# Fitting a minibinder to an AlpA family regulator

The surface this binder covers is rich in lysine and arginine, with leucine and isoleucine side chains exposed among the charges. It spans helices, strands and a loop of an AlpA family transcriptional regulator from Rhizobiaceae.

Target sequence: MSPANDNYALISLKDTCALTSMSKTMIHRLRLDGSFPTAIELGKRRIAFPRREVIAWIQTKIAARAAA

Starting minibinder, 93 residues: SLRKAARRALKHLTPNQAYDLVDATNERDEKAGDKLFNVATAVILGDEGDEPYDPDVPNYEITQDDIRQIAKAMPPALRGTKAARLIARLAQQ

Modelled complex:
């Protein structure tokens, strides 16, 4: 998978937890607040997140730390 | 089904209350907490189907032993709550 193809990849909730170092409940609290990338429903109650958007969200958190 | 009964036990909780219960349960027994997470998420996101809400794990049933493990793992401080009392009642069956 090239970096450009990774921008369109979808990652699971488990991989999202690993990438962000957050628990499933932390991510779902953020989802309820509208403070996390919108999940994509894959059918049969399965969700995924666009990898590029999760990484962008992480970088927003890093930037906010520097501005504080 | 036991999954449906467990969802009813959690239906009166706010999302934060439900996830607080999951987090507290996970701290004592991670596997029990993960099963409670699937039930809580189905309630919070409005999933009325019988399928567990866990994108990494396909459909699986919640067994009577799972309910007993969830009830056992709940912290004593939370056992007075309506949700914990209903879960404990299910565990006795």

The binder's helix 2 lies across target T25, H28 and R29, its helix 3 reaches target L13 and K24, and the following loop meets target R45, R46 and I47. All structures and binding outcomes here are predictions, with no measurements behind them. Each variant carries substitutions in the binder and is compared with the parent sequence, the best design so far.

## The helical face

Q: What happens with N16L and Y19S in helix 2, plus D34W in helix 3?

A: Predicted binding is much weaker. In the parent sequence, N16 hydrogen-bonds to target R29, Y19 rests against target T25, H28 and R29, and D34 pairs with target K24. The variant cannot be placed reliably, plausibly because it gives up a ring and polar partners together.

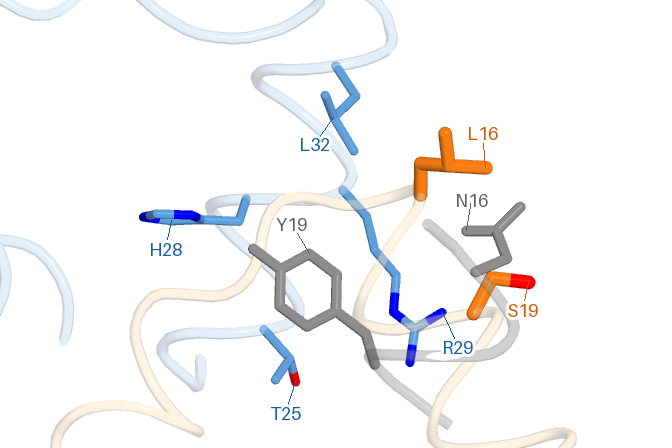
Y19S and N16L are overlaid on the parent pose near target T25, H28, R29 and L32, with old side chains gray, new ones orange and target residues blue. In every panel, a dashed line is a polar contact in that particular model; the text counts only contacts that most of the models share.

Q: How do P15R and Y19K in helix 2 fare with Y53I in the loop?

A: They are predicted to be strongly deleterious, and no dependable pose emerges. Binder P15 only grazes target L32, but binder Y53 lies against target H28, R45 and I47. Removing two rings while adding positive charge probably suits this basic surface poorly.

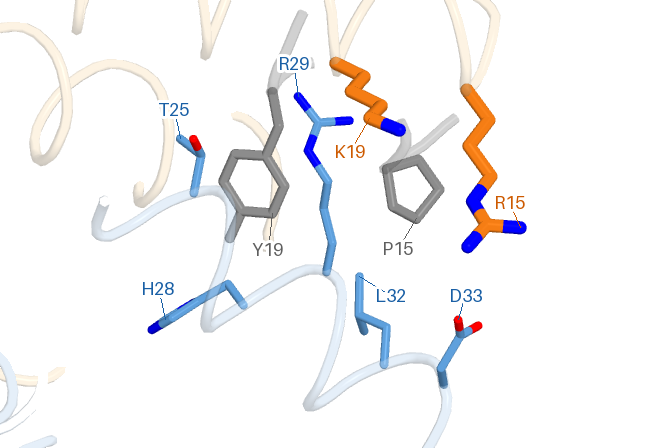
Y19K and P15R are overlaid on the parent pose beside target T25, H28, R29 and L32.

Q: What about D34W and F37Y in helix 3, with D56L in the loop?

A: The modelled interaction gets far weaker, and its geometry is uncertain. Binder F37 normally nestles among target L13, K24, T25 and H28, where a hydroxyl may fit badly. Leucine also lacks the carboxylate with which binder D56 hydrogen-bonds to target S12 and the K14 backbone.

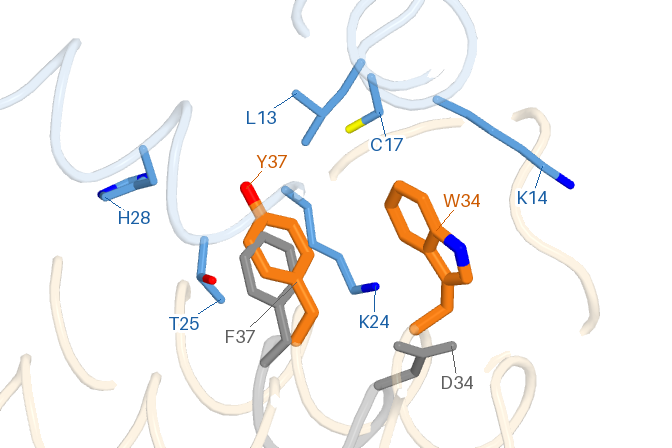
F37Y and D34W appear with target L13, K24, T25 and H28.

Q: What follows from A9V in helix 1, together with N16D and Y19F?

A: Predicted binding is weaker, with no trustworthy pose. Binder A9 has no lasting contact to lose. Phenylalanine keeps the ring of Y19 but cannot make its side-chain hydrogen bond to target H28, though N16D may also contribute.

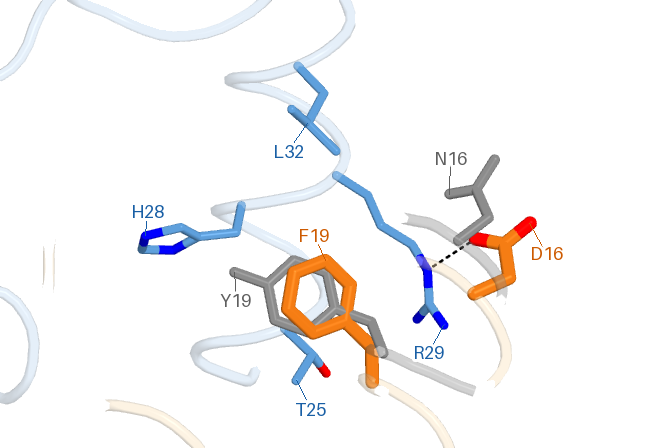
Y19F and N16D are shown near target T25, H28, R29 and L32.

Q: And Y19F with the loop substitutions E51N and D56R?

A: This set is predicted to weaken binding and leaves the pose unresolved. Binder E51 only brushes target K44 and R45. Likelier causes are the missing tyrosine hydroxyl or the new arginine near target K14.

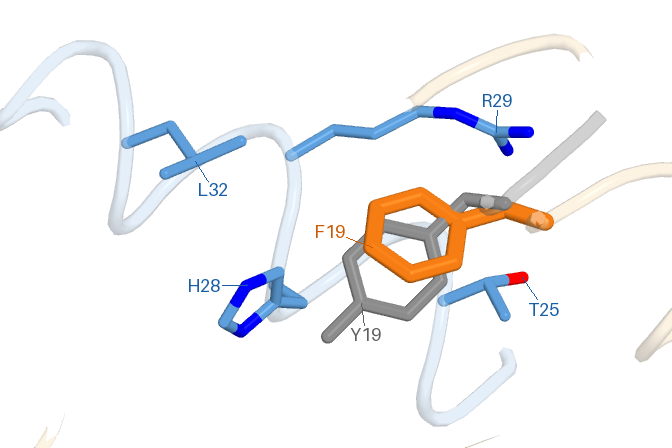
Y19F is shown with target T25, H28, R29 and L32.

## The long loop and its neighbors

Q: What do D50W and E51G do in the loop?

A: They are predicted to be beneficial, and this variant becomes the parent sequence. D50 has no steady partner, whereas W50 lies against target R45, and a broad aromatic ring is a good match for arginine. Glycine drops the glancing contacts of E51 and may help the loop bend, so the credit cannot be divided.

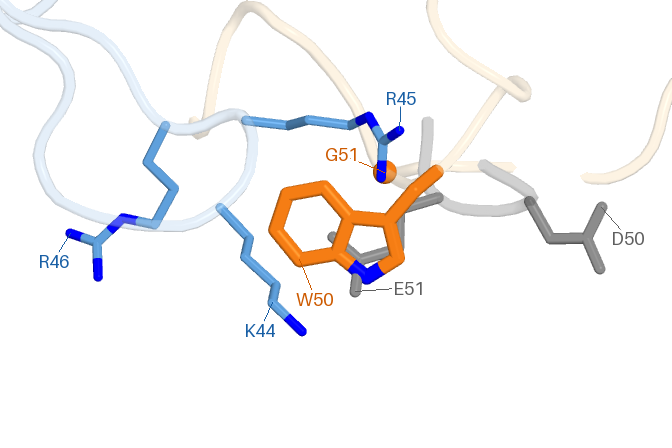
D50W and E51G appear beside target K44, R45 and R46.

Q: How does H12N in helix 1 combine with D47W and P58E in the loop?

A: Predicted binding is much weaker. None of the replaced residues holds a steady target contact in the current parent sequence, and the variant has no reliable pose, so contacts do not explain the result.

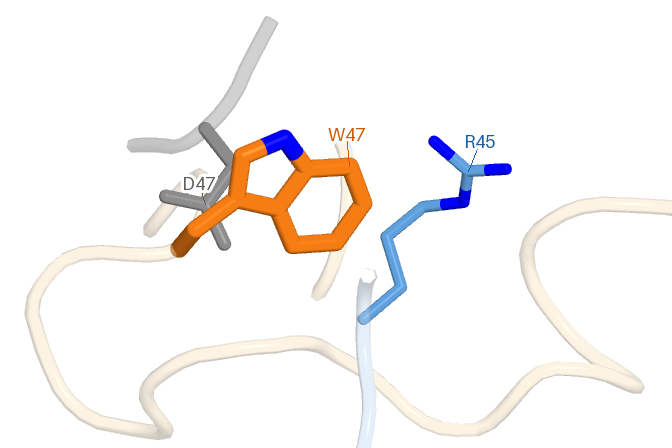
D47W is shown near target R45.

Q: What comes of Y19R and D34M, with V57L in the loop?

A: The combination is predicted to be highly deleterious, with no clear placement. Binder V57 has no regular partner. More plausibly, arginine at position 19 is unwelcome beside target R29, or the loss of the salt bridge to target K24 is costly.

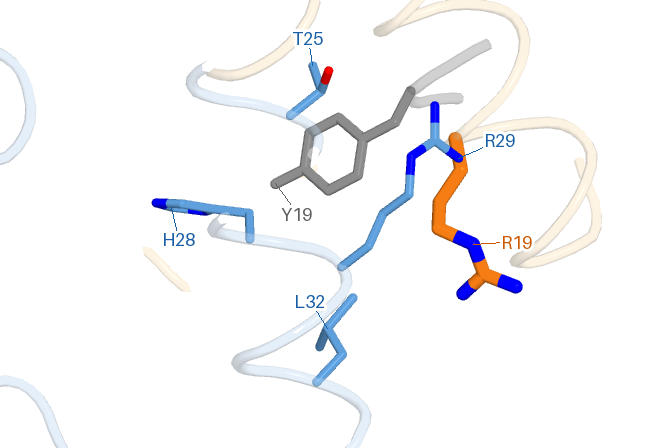
Y19R is overlaid on the parent pose near target T25, H28, R29 and L32.

Q: What is the effect of A6L in helix 1, L45E in helix 3 and D47W?

A: The modelled interaction gets stronger, and all three are carried forward. Previously without steady contacts, binder position 45 now forms a salt bridge with target R31, and position 47 lays its tryptophan against target E41, R45 and I47. Binder L6 stays uninvolved. The pose shifts, with binder Y19 replacing I44 against target L32. Charge pairing and broader packing probably help, although the earlier variant with D47W shows that this tryptophan guarantees nothing.

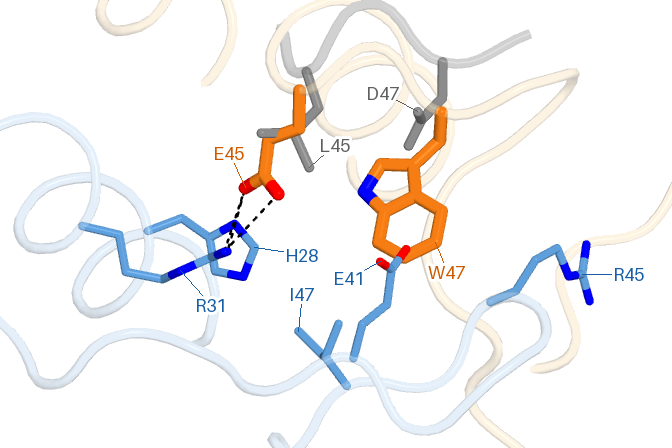
D47W and L45E appear with target H28, R31, E41, R45 and I47.

Q: What about G49D and P58E in the loop, plus Q64K in helix 4?

A: They are predicted to strengthen binding and join the parent sequence. None of these positions touches the target steadily before or after, so contacts offer no explanation. A more acidic loop might complement the basic target from a distance.

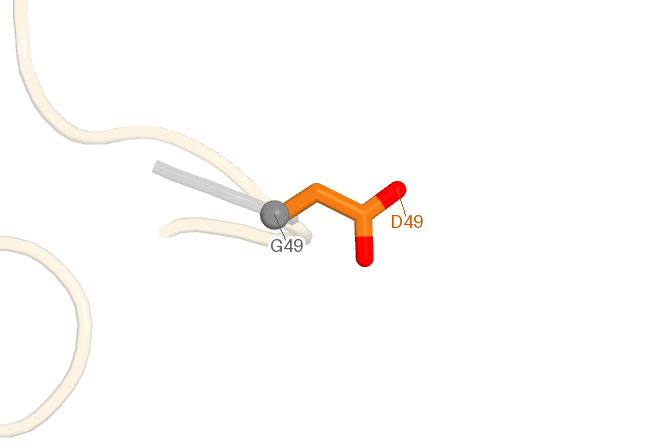
G49D is shown with no target residue close enough to draw.

## Around target R29 and I47

Q: How does the binder respond to D23S in helix 2 and P52Q in the loop?

A: Predicted binding is far weaker. Binder D23 hydrogen-bonds to target T25 and pairs with target R29, while the short, uncharged serine hardly reaches either. P52Q gives up packing against target I47. Binder N16, V22 and W47 also lose contacts, suggesting that the disturbance spreads.

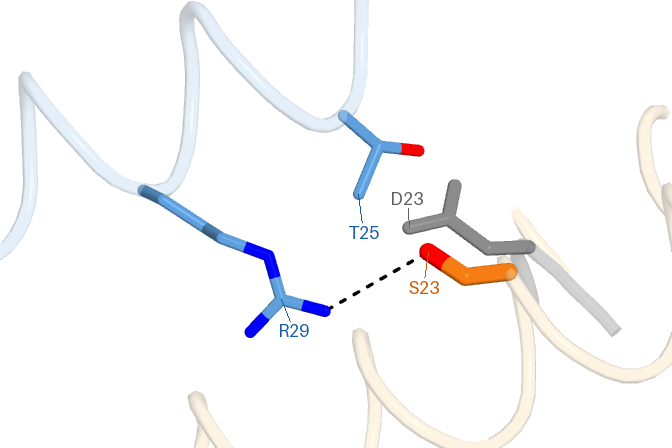
D23S appears beside target T25 and R29.

Q: Where do D34G, E45R and P52A lead?

A: The modelled interaction gets much weaker, and no pose is convincing. The acids that pair with target K24 and R31 both disappear, one replaced by a potentially repulsive arginine. Alanine may also loosen the loop over target I47.

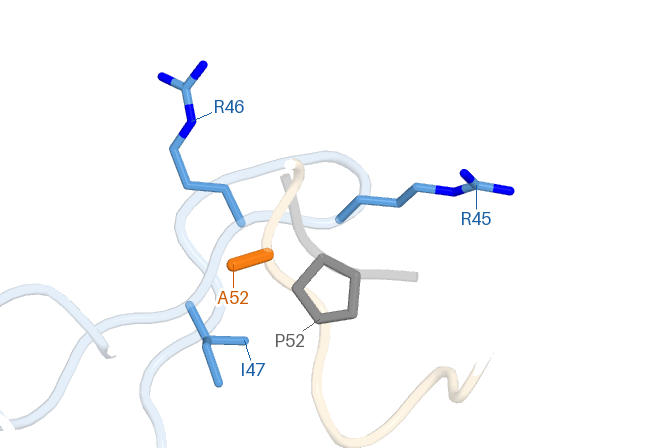
P52A is shown with target R45, R46 and I47.

Q: What if P52A comes with P15I and N16K?

A: This variant is predicted to weaken binding greatly, and its placement is uncertain. In the parent sequence, P15 now rests on target L32 and N16 hydrogen-bonds to target R29. Lysine could repel that arginine, though the loss of either proline may matter too.

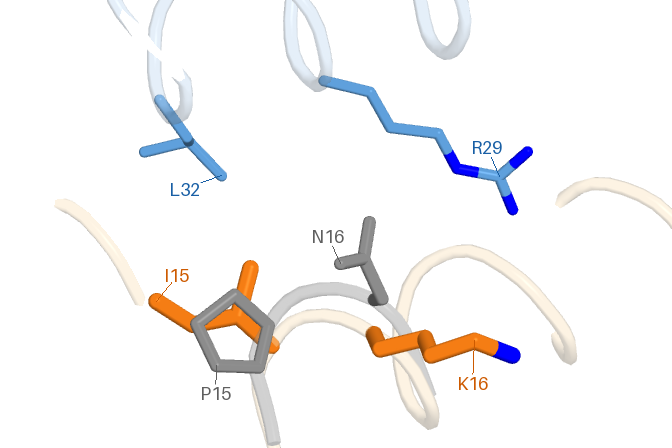
N16K and P15I appear near target R29 and L32.

## The loop backbone along target R45

Q: How does Y19F fare with D29N and G51D, both in loops?

A: Predicted binding is much weaker. Binder F19 keeps the tyrosine's contacts, and binder position 29 remains uninvolved. D51 gains a salt bridge to target R46, but the backbone hydrogen bonds linking binder G51 and Y53 to target R45 vanish, as does binder P52's packing. Binder E45 also ends up near the like-charged target E41. A distorted loop seems to outweigh the new charge pair.

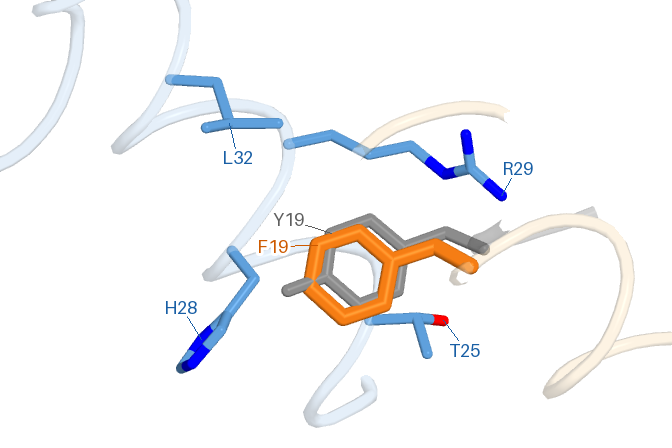
Y19F is drawn against target T25, H28, R29 and L32.

Q: What do the loop substitutions E48D and G51E bring?

A: They are predicted to be strongly deleterious. Binder D48 just skims target R45, while E51 meets target K44 instead of hydrogen-bonding to R45. Binder D49 picks up a backbone hydrogen bond there, but binder N16, Y19 and P52 lose contacts. Glycine may permit a loop shape that larger residues disfavor.

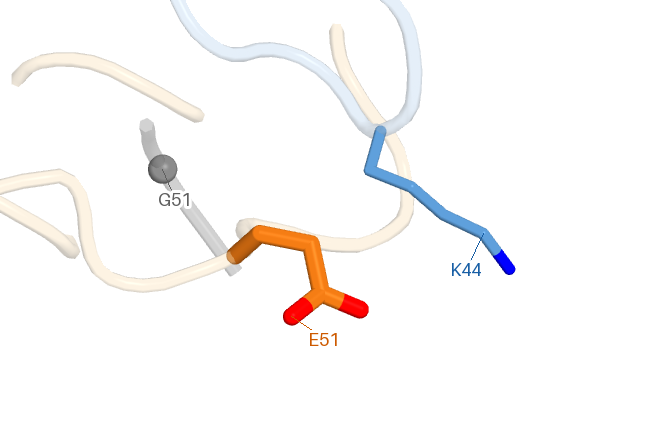
G51E is shown near target K44, with the old binder overlaid on the new pose.

Q: What results from N16Q, P52G and Y53A?

A: The modelled interaction gets far weaker. Binder Q16 no longer hydrogen-bonds to target R29. Binder A53 takes over from P52 against target I47, but the tyrosine's contacts with target R45 and R46 are gone. Binder W47 and G51 also release target R45, consistent with a loop that has slipped.

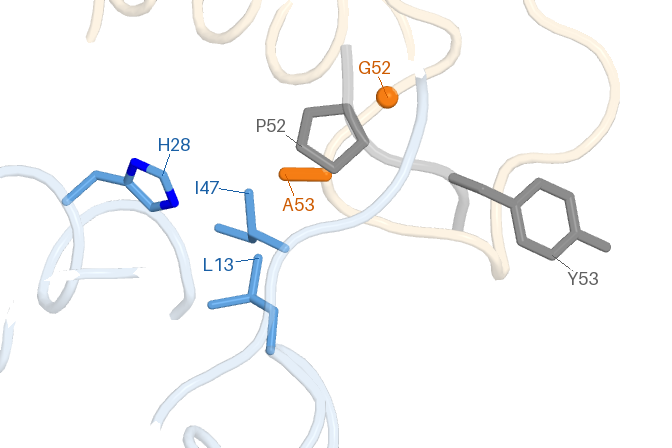
Y53A and P52G appear with target L13, H28 and I47, with the old binder overlaid on the new pose.

## Around target K24 and T25

Q: How does V22F in helix 2 work with D34Q and G51E?

A: Predicted binding is much weaker, with no settled pose. Phenylalanine may be too bulky where binder V22 meets target T25. Glutamine cannot form the salt bridge to target K24, and the loop again loses its glycine.

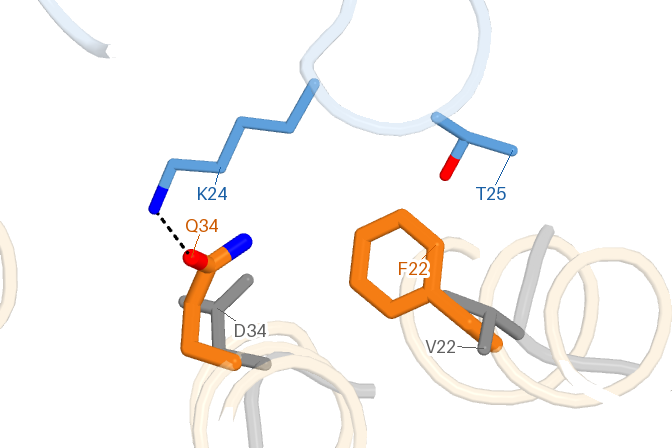
V22F and D34Q are shown beside target K24 and T25.

Q: What happens with D23Q and W47D?

A: The pair is predicted to weaken binding sharply. Binder Q23 only grazes target R29, and D47 trades the tryptophan's broad packing for a faint touch on target R45. Binder V22, G51 and P52 lose contacts too. An acid near an arginine evidently need not form a salt bridge.

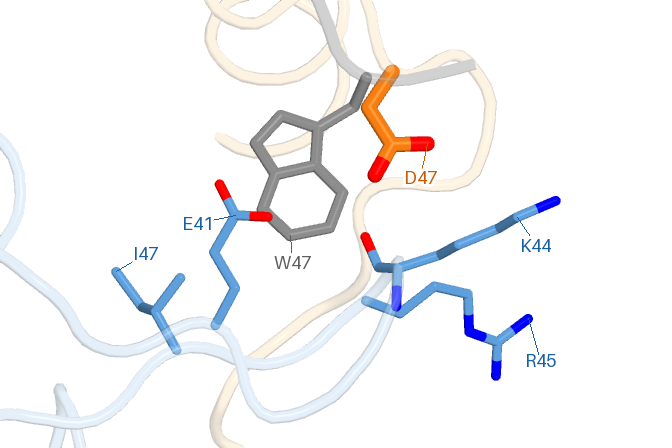
W47D appears with target E41, K44, R45 and I47.

Q: How do D23V, F37L and P52R turn out?

A: They are predicted to be highly deleterious. Valine cannot make the polar contacts of binder D23, and L37 keeps target K24 and H28 but misses L13 and T25. New contacts, from binder R52 to target E41 and binder T41 to target H28, apparently cannot compensate as helix 2 loosens.

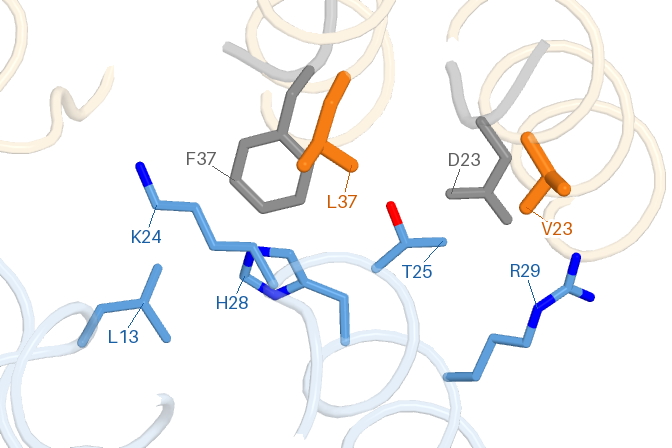
F37L and D23V are shown with target L13, K24, T25, H28 and R29.

## What this surface wants

The best design carries A6L, L45E, D47W, G49D, D50W, E51G, P58E and Q64K, and its predicted binding is far stronger than that of the starting design.

Final sequence: SLRKALRRALKHLTPNQAYDLVDATNERDEKAGDKLFNVATAVIEGWEDWGPYDPDVENYEITKDDIRQIAKAMPPALRGTKAARLIARLAQQ

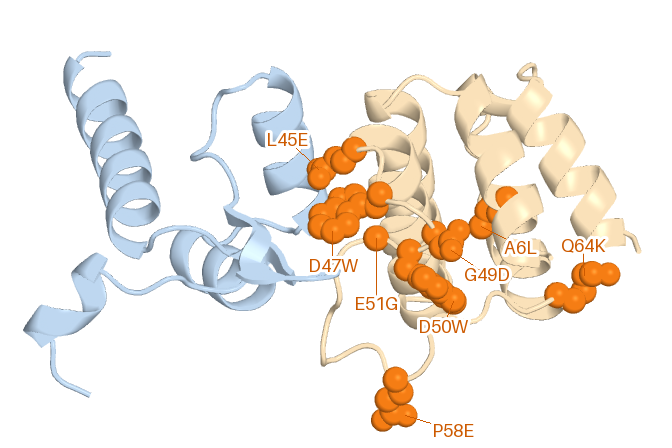
The final complex shows the target in pale blue and the binder in pale orange, with side chains that differ from the start as orange spheres.

The predictions favor aromatic packing bordered by well-placed acids, although every variant combines substitutions, so individual roles are inferred. On the helices, binder Y19 and F37 cover the patch around target T25 and H28, with compact P15 and V22 alongside. Binder D20, D23 and the hydrogen-bonding N16 surround target R29. Binder D34 and D54 pair with target K24, binder E45 with target R31, and binder D56 with target K14.

In the loop, the predictions favor large rings at binder positions 47, 50 and 53 around target R45, with G51 and P52 apparently shaping the backbone for hydrogen bonding and for packing against target I47. They disfavor combinations that shrink these rings, remove paired acids, replace that glycine or proline, or put positive charge beside the target's lysines and arginines.